Target, small ribosomal subunit protein bS6: MRTYETVLIWNSSLSEAELKAETGKVQQIVTDGDAELLGLDDWGRRQLAYPISKENEGVYHIVHWKGKTSVKDAIDKMLRINENCLRHLTLRQDRNTRMGSSNKPQAAQAGE

Starting antibody Fv, heavy and light variable domains: VH: QVQLQESGPGLVAPSQSLSITCTVSGFEDDNYEDNWVRQPPGKGLEWLGMIADDGNTYYNSALKSRLSISKDNSKSQVFLKMNSLHTDDTARYYCARGTVTIFIYWGQGTTLTVSS VL: DIVLTQSPASLSASVGETVTITCRASGNIDFFLAWYQQKQGKSPQLLVYSAKFLMDGVPSRFSGSGSGTQYSLKINSLQPEDFGSYYCQHYYNPPFTFGGGTKLEIK

In silico complex, binder last:
Amino acid sequence: MRTYETVLIWNSSLSEAELKAETGKVQQIVTDGDAELLGLDDWGRRQLAYPISKENEGVYHIVHWKGKTSVKDAIDKMLRINENCLRHLTLRQDRNTRMGSSNKPQAAQAGE
Amino acid sequence: QVQLQESGPGLVAPSQSLSITCTVSGFEDDNYEDNWVRQPPGKGLEWLGMIADDGNTYYNSALKSRLSISKDNSKSQVFLKMNSLHTDDTARYYCARGTVTIFIYWGQGTTLTVSS
Amino acid sequence: DIVLTQSPASLSASVGETVTITCRASGNIDFFLAWYQQKQGKSPQLLVYSAKFLMDGVPSRFSGSGSGTQYSLKINSLQPEDFGSYYCQHYYNPPFTFGGGTKLEIK
Repeated sequence: MRTYETVLIWNSSLSEAELKAETGKVQQIVTDGDAELLGLDDWGRRQLAYPISKENEGVYHIVHWKGKTSVKDAIDKMLRINENCLRHLTLRQDRNTRMGSSNKPQAAQAGE
Repeated sequence: QVQLQESGPGLVAPSQSLSITCTVSGFEDDNYEDNWVRQPPGKGLEWLGMIADDGNTYYNSALKSRLSISKDNSKSQVFLKMNSLHTDDTARYYCARGTVTIFIYWGQGTTLTVSS
Repeated sequence: DIVLTQSPASLSASVGETVTITCRASGNIDFFLAWYQQKQGKSPQLLVYSAKFLMDGVPSRFSGSGSGTQYSLKINSLQPEDFGSYYCQHYYNPPFTFGGGTKLEIK
């Protein structure tokens, strides 16, 4: 079991309900894969460092979870074909990094 | 496992041009950016430029008139070209591959010496 | 272009001490900041991304913090393997400039 962070950049045209549904797909894969969902950071709508698919903005969500590499592979497979996902990256993380406080607003509660 | 390996000429005379190749192997993810970074002996890191997945390029402002970055996806290669070399261009040149602009994979670098 | 001013340029400390390296940006970079460690003769290695998240395998004695234009890397209980150079880099917009570096020497 390893701790992961999945960085998600969603198309900025999505509504809040659509954004929640898209990130919910990632959270569902975590819960279906006998893995632990640790939390969600919602960084909101932000300028991209450079245009992606002609978009100048994206919506940043960071899902924190703990599980096996098979869950990482399933998340990456789903995101690879998701037209609303501008970029994604799943990185392994030491568990202690989640104990530190965030200087950004804490986002999103599990379940909604 | 992902590996990046730079190859270049090693020694070049001033006013000549440089071409360095970065060969990437073992990478299976989509959506990546390829970056070039250099480090003069005993000095810090200097970002040179990037080629994004879509082929668009971005350059260090001070060097952009002399730089060109390109890629050949069929060979998994990224190229750095630099014109009008000076002795100040003596450095170790790295390629680095990232996603979401985070430089995750680095090559070991190749040394360029610009000397008469 | 956003300029990163890193301090101190060099630092000498004993094993077990706590050290802090700072990185100040000339404009808001909104948490788009990374920290790299470079040991002598080696390529840089990513330690921290998004100002505060540790890469896999990075000991928990490392922590990143900051916001806006002010960022820090803190190393608690310094170990012999922590010596080397540390660089901050922003990725807010091109050019993705580096700080000038901090050379950390262990007594």

The target, bS6, is a protein of the bacterial small ribosomal subunit. H: marks the antibody's heavy chain and L: its light chain; residues without a prefix belong to the target. Antibody numbering simply counts along each chain. Every structure and outcome here is computed, not measured: a model predicts the complex, and its confidence in the interface stands in for binding.

The site combines a strand surface, with apolar L89 and L91 beside W43 and Y60, and a loop carrying A49 and Y50. Arginines R46, R80, R87 and R92 surround it, with acidic E5 and D76 nearby. In the starting design, the heavy chain covers Y50, R87 and L89, while the light chain covers R46, W43, E5, L91 and R92. This design is the first parent.

## H:Y58V and L:N93F

Q: H:Y58, in CDR-H2, packs against Y50. L:N93, in CDR-L3, just grazes A49. What happens when they become valine and phenylalanine?

A: The pair is predicted to be damaging, so the parent stays. The model finds no reliable pose, so no new contacts can be read. Valine has no aromatic ring to offer Y50, a possible reason, but the two substitutions are not separated.

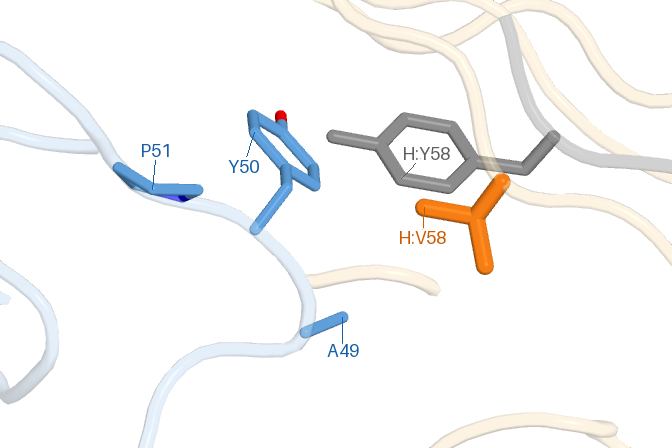
H:Y58V near A49, Y50 and P51, with the old side chain in gray, the new one in orange and the target in blue. In every panel, a dashed line is a polar contact in that particular model; the description keeps to bonds found in a majority of the models.

## L:D30E and L:M55E

Q: L:D30, in CDR-L1, forms a salt bridge with R46. L:M55, in CDR-L2, packs on L91. Can both be glutamate?

A: Predicted binding is reduced, and the parent is kept. L:E30 still pairs with R46, but L:E55 has no steady contact. The pose shifts, and L:F53 now reaches W43. A charged side chain probably suits apolar L91 less well than methionine does.

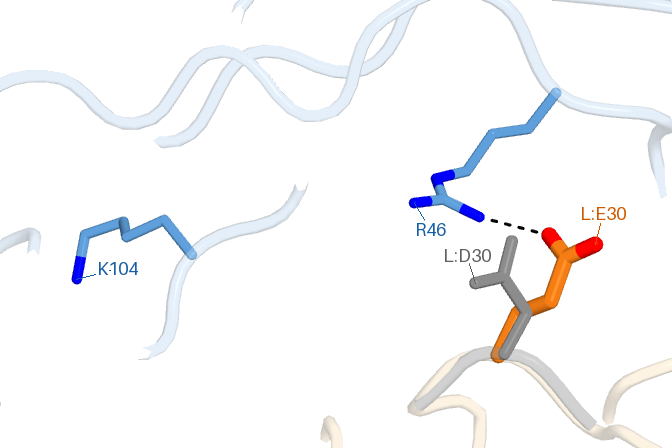
L:D30E beside R46 and K104.

## H:E33H, H:I102A and L:F53Y

Q: H:E33, in CDR-H1, hydrogen-bonds to Y50 and packs on it. H:I102, in CDR-H3, lightly touches L89, and L:F53, in CDR-L2, packs on E5. How does the mutant fare with histidine, alanine and tyrosine in these places?

A: It is strongly disfavored by the calculation, and the parent remains. The predicted pose is too uncertain to show what replaces the old contacts. Alanine does offer less apolar surface than isoleucine near L89, but nothing here shows which substitution matters most.

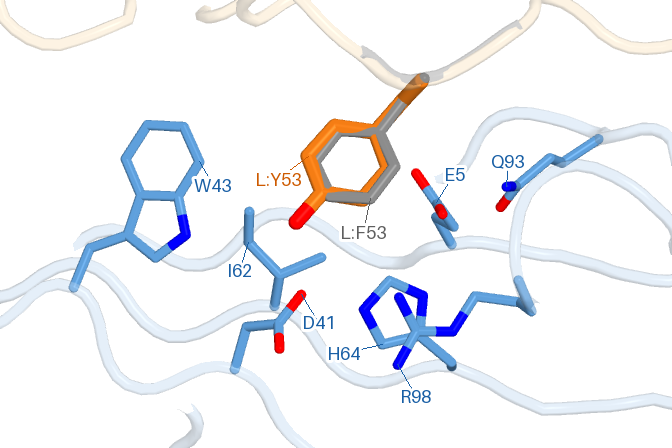
L:F53Y laid onto the parent's pose, near E5, D41, W43, I62, H64, Q93 and R98.

## H:Y58G and L:Y91W

Q: H:Y58 returns, still packed on Y50, and this time becomes glycine. L:Y91, in CDR-L3, brushes A49 and becomes tryptophan. Does the interface hold?

A: This mutant is expected to hurt binding badly, so the parent carries on. No dependable pose emerges. Glycine has no side chain to place against Y50, which may explain part of the loss; the share due to L:Y91W is unknown.

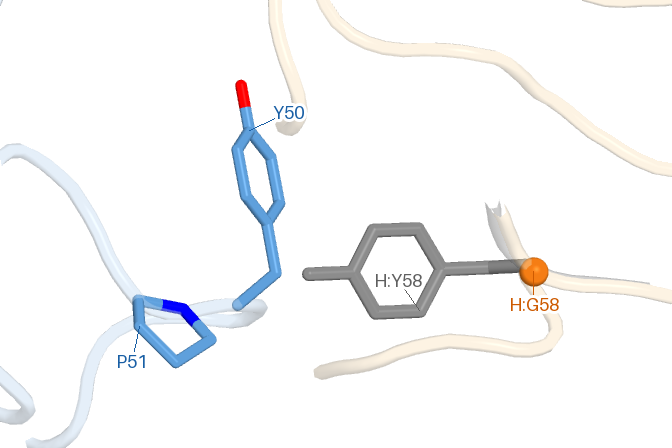
H:Y58G laid onto the parent's pose, near Y50 and P51.

## L:D30G and L:F96V

Q: L:D30 pairs with R46, and L:F96, in CDR-L3, packs on A49. What if they shrink to glycine and valine?

A: The calculation marks this as severely damaging, and the parent is unchanged. Again the pose is unreliable. Glycine cannot supply the negative charge that faces R46, a likely contributor, though L:F96V changes at the same time.

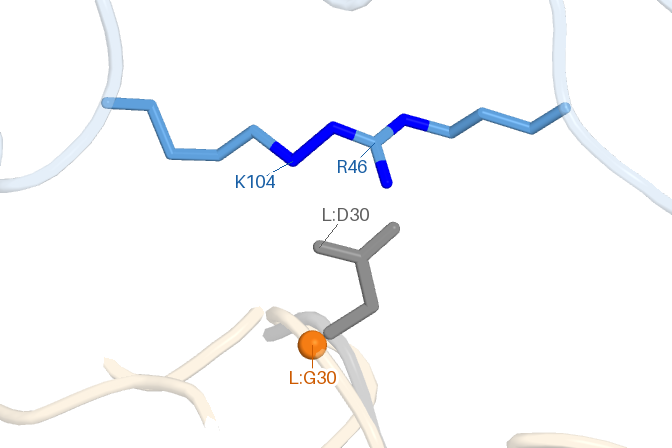
L:D30G laid onto the parent's pose, near R46 and K104.

## H:V100K

Q: H:V100, in CDR-H3, packs on R87 and L89. Would lysine serve there?

A: It is disfavored by the calculation, and the parent stays. The model offers no trustworthy pose, but this substitution stands alone, so the drop is its own. The likely problem is a positive charge placed near R87 and against apolar L89.

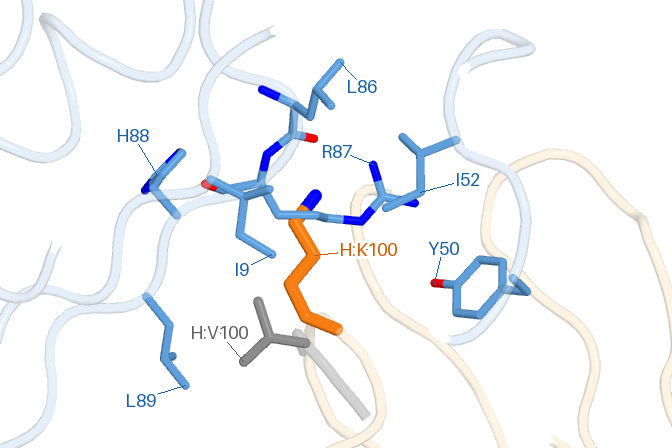
H:V100K laid onto the parent's pose, near I9, Y50, I52, L86, R87, H88 and L89.

## L:N93A

Q: L:N93 makes only slight contact with A49. Does trimming it to alanine matter?

A: Predicted binding is essentially unchanged, and the parent is retained. L:A93 grazes A49 just as asparagine did, while L:F53 gains packing on W43. The asparagine side chain seems to contribute little here.

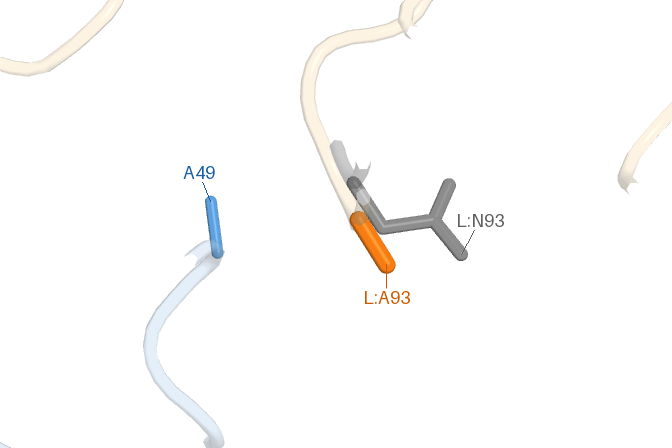
L:N93A beside A49.

## L:D56Q

Q: L:D56, in CDR-L2, packs on R92 and forms a salt bridge with it. Can glutamine, which is polar but uncharged, take over?

A: It is predicted to be damaging, and the parent holds. L:Q56 packs on R92 and Q93, and L:F53 reaches W43, but the salt bridge is gone and no hydrogen bond replaces it, which probably costs more than the packing returns. On the heavy chain, H:D29 also loses its salt bridge with R80, and H:V100 its packing on L89.

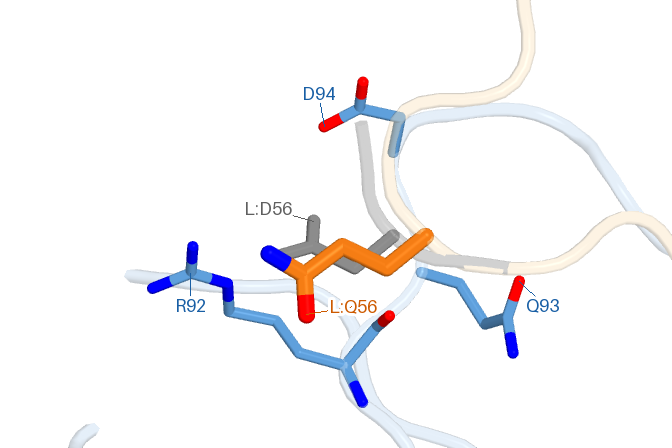
L:D56Q near R92, Q93 and D94.

## L:D30N and L:Y91F

Q: L:D30 is tested again as asparagine, which removes its charge. L:Y91, lightly touching A49, becomes phenylalanine. Is R46 still satisfied?

A: Predicted binding is reduced, so the parent survives. The pose shifts, and L:N30 meets R46 through a backbone hydrogen bond instead of a salt bridge. L:F91 still only grazes A49. A new salt bridge from H:D53 to R87 does not make up the difference. Losing the charge opposite R46 is a plausible cause.

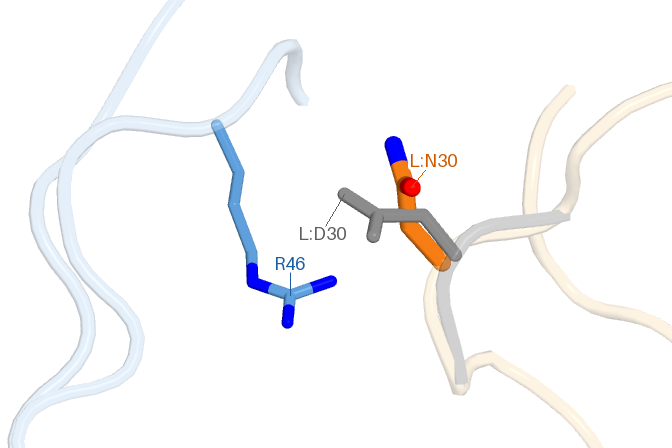
L:D30N beside R46, with the old binder laid onto the new pose.

## L:F31I

Q: L:F31, in CDR-L1, has no steady contact with the target. Does isoleucine do more?

A: Yes: the substitution is favored by the calculation, and this mutant becomes the new parent. L:I31 packs on W43, as does L:F53, and H:D53 forms a salt bridge with R87. The simplest reading is that an apolar side chain now rests against an aromatic one.

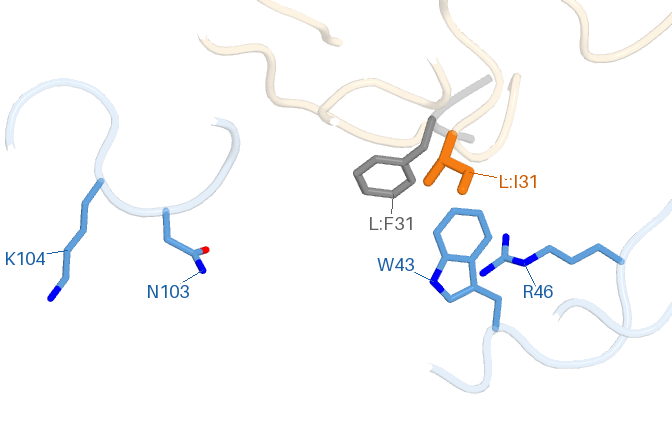
L:F31I near W43, R46, N103 and K104.

## H:Y58F, L:L54I and L:D56N

Q: H:Y58 packs on Y50, L:L54 lightly touches Q93, and L:D56 holds R92 by packing and a salt bridge. What do phenylalanine, isoleucine and asparagine change?

A: As a set they are predicted to be tolerated, with no real gain, so the parent does not change. H:F58 still packs on Y50, which suggests the ring matters more than the hydroxyl. The pose shifts; L:I54 makes a backbone hydrogen bond to Q93, while L:N56 packs on R92 and Q93 and its side chain hydrogen-bonds to the backbone of D94.

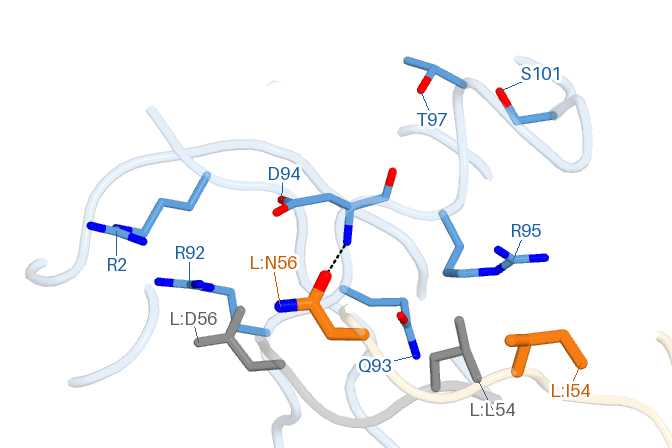
L:D56N and L:L54I near R2, R92, Q93, D94, R95, T97 and S101.

## H:V100F, L:D30Y and L:K52E

Q: In the current parent, H:V100 packs on I9 and L89, L:D30 pairs with R46, and L:K52, in CDR-L2, has no steady contact. What follows from phenylalanine, tyrosine and glutamate?

A: The mutant is expected to hurt binding greatly, and the parent stays. H:F100 actually touches more, packing on V7, I9, R87, H88 and L89, but H:I102 loses L89. L:Y30 only brushes R46, and L:E52 only brushes R98. The lost charge pair at R46 may weigh heavily, though the three effects cannot be separated.

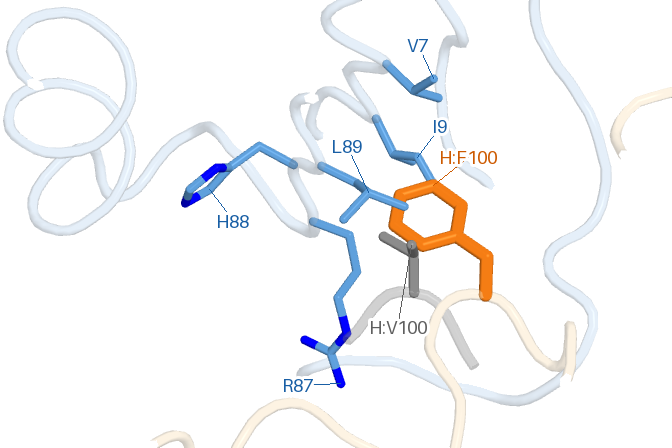
H:V100F near V7, I9, R87, H88 and L89.

## H:V100W and L:Y49V

Q: H:V100 now becomes tryptophan, the largest side chain. L:Y49, a framework residue that hydrogen-bonds to E5 and packs on L91, becomes valine. Is the trade worthwhile?

A: It is disfavored by the calculation, and the parent is kept. The pose shifts. H:W100 packs on V7, I9, Y60 and R87, but H:I102 again loses L89, and L:V49 has no steady contact. Valine's side chain cannot hydrogen-bond to E5, a likely part of the loss.

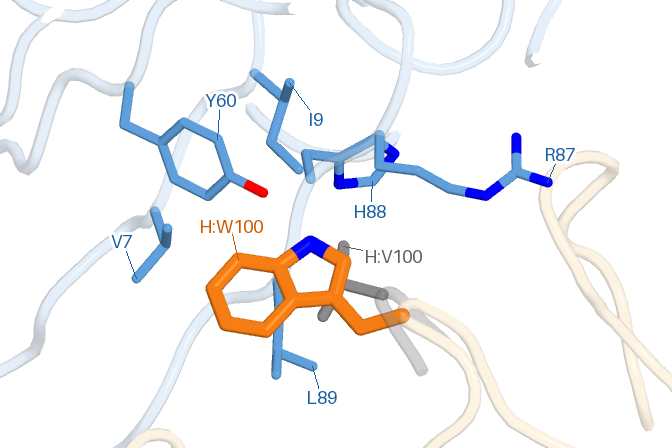
H:V100W near V7, I9, Y60, R87, H88 and L89.

## H:N31H and L:F53R

Q: H:N31, in CDR-H1, packs on R87, and L:F53 packs on W43. What do histidine and arginine bring?

A: The pair is predicted to be advantageous and becomes the new parent. H:H31 still packs on R87, joined by H:D53. L:R53 keeps W43 and adds salt bridges with E5 and D41. Positive charge facing two acids is the probable benefit, although H:N31H is not tested apart from it.

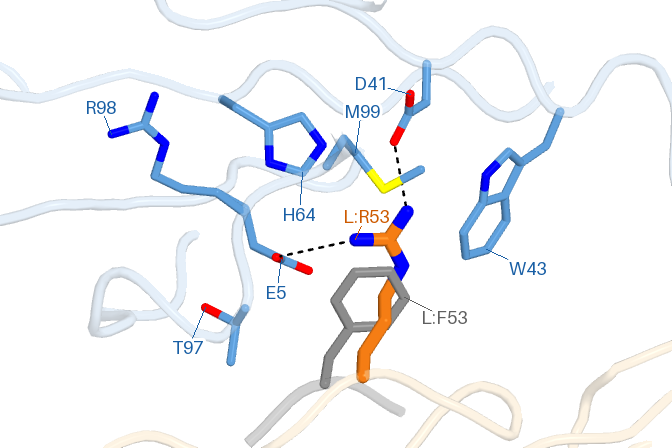
L:F53R near E5, D41, W43, H64, T97, R98 and M99.

## H:A52V, L:D30Y and L:N93V

Q: H:A52, in CDR-H2, packs on Y50, L:D30 pairs with R46, and L:N93 grazes A49. How do valine, tyrosine and valine compare?

A: Predicted binding is reduced, and the parent remains. H:V52 still packs on Y50, and L:V93 lightly touches Q47, L48 and A49. L:Y30 merely brushes R46, so that charge pair is lost. As the pose shifts, H:D30 leaves R80, H:D53 leaves R87 and L:I31 leaves R46. The missing salt bridge is a reasonable suspect, not a proven one.

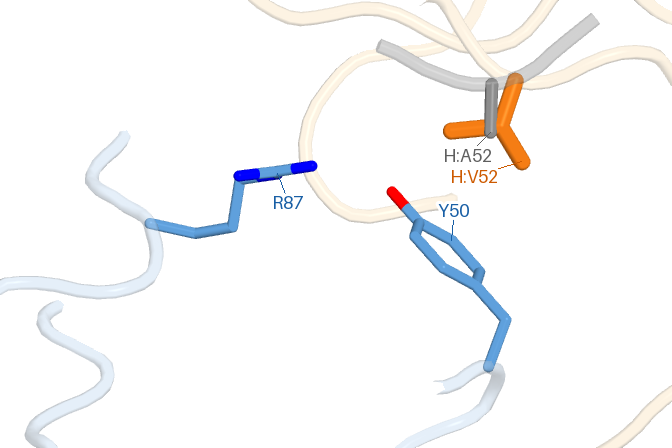
H:A52V near Y50 and R87.

## H:V100I and L:P94V

Q: H:V100 packs on I9 and L89, and here it grows modestly, to isoleucine. L:P94, in CDR-L3, lightly touches A49 and becomes valine. Does either chain settle better?

A: Together they are expected to help, and the mutant becomes the new parent. H:I100 packs on V7, I9 and L89, and L:V94 forms a backbone-to-backbone hydrogen bond with A49. The pose shifts: H:E33 gains a salt bridge with R87, while H:D53 loses its packing there. Slightly more apolar surface against apolar neighbors fits the result, but the credit is shared.

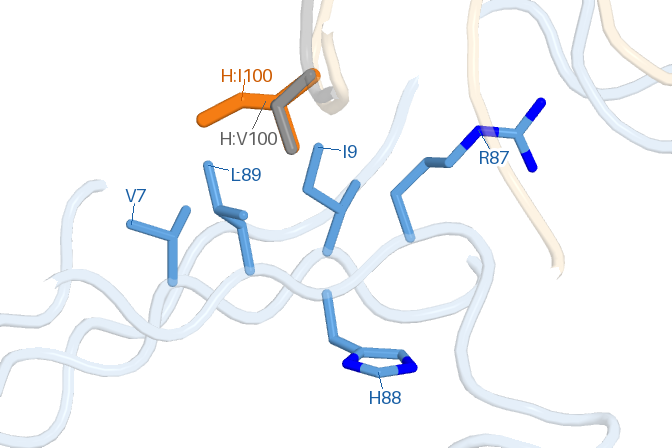
H:V100I near V7, I9, R87, H88 and L89.

## H:D29Y, H:T99A and L:D56Y

Q: H:D29, in CDR-H1, sits near the like-charged D76. H:T99, in CDR-H3, packs on L89, and L:D56 packs on R92 and pairs with it. What if they become tyrosine, alanine and tyrosine?

A: The combination is favored by the calculation and is carried forward. H:Y29 and H:A99 both pack on L89. L:Y56 hydrogen-bonds to R92 and packs on R92, Q93 and D94. H:D30 gains H88, and H:I100 gains R87, while H:E33 loses its salt bridge with R87, H:I104 its packing on L89 and L:M55 its packing on L91. Removing a negative charge near D76 may help, but no single substitution can claim the gain.

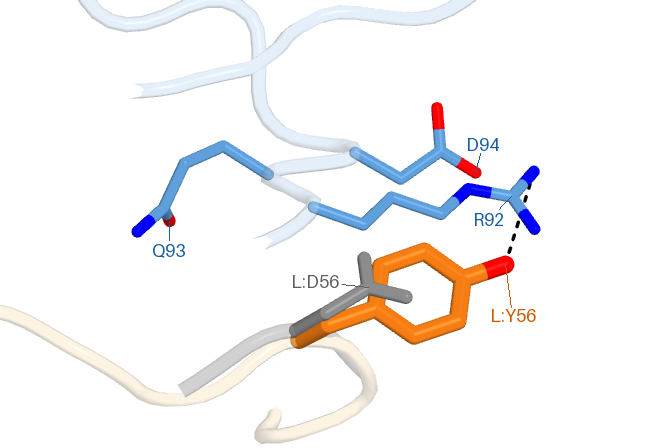
L:D56Y near R92, Q93 and D94.

## The best design and what the site wants

This mutant is the overall best, with predicted binding far better than the starting design's. Final antibody sequence: VH: QVQLQESGPGLVAPSQSLSITCTVSGFEYDHYEDNWVRQPPGKGLEWLGMIADDGNTYYNSALKSRLSISKDNSKSQVFLKMNSLHTDDTARYYCARGAITIFIYWGQGTTLTVSS VL: DIVLTQSPASLSASVGETVTITCRASGNIDIFLAWYQQKQGKSPQLLVYSAKRLMYGVPSRFSGSGSGTQYSLKINSLQPEDFGSYYCQHYYNVPFTFGGGTKLEIK

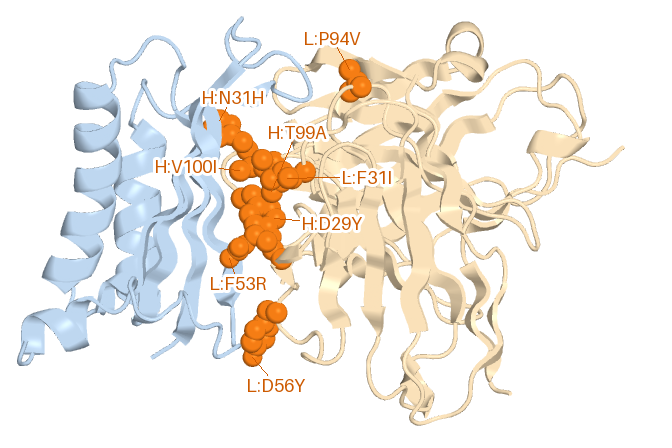
The whole final complex, target pale blue and binder pale orange, with side chains that differ from the start as orange spheres.

For this target, the predictions favor an aromatic residue at H:58 against Y50: phenylalanine is tolerated, while valine and glycine appear only in losing pairs. At H:100, facing V7, I9 and L89, they favor a medium-sized apolar side chain. Lysine hurts by itself; phenylalanine and tryptophan fail despite broad contact, though always with other substitutions.

On the light chain, aspartate at L:30 looks best for R46. Every replacement tried there loses, even glutamate, which keeps the salt bridge, but each had a partner. Isoleucine at L:31 against W43 is the clearest single gain. Arginine at L:53 suits E5 and D41, and L:Y49 is worth keeping for E5 and L91.

At L:56, facing R92, the side chain seems to need a hydrogen bond or a salt bridge: glutamine, with neither, loses alone, while asparagine and tyrosine do well in company. L:93 matters little as alanine. Avoid positive charge near R87, and be wary of acid near D76. Above all, added contact is not the same as better predicted binding.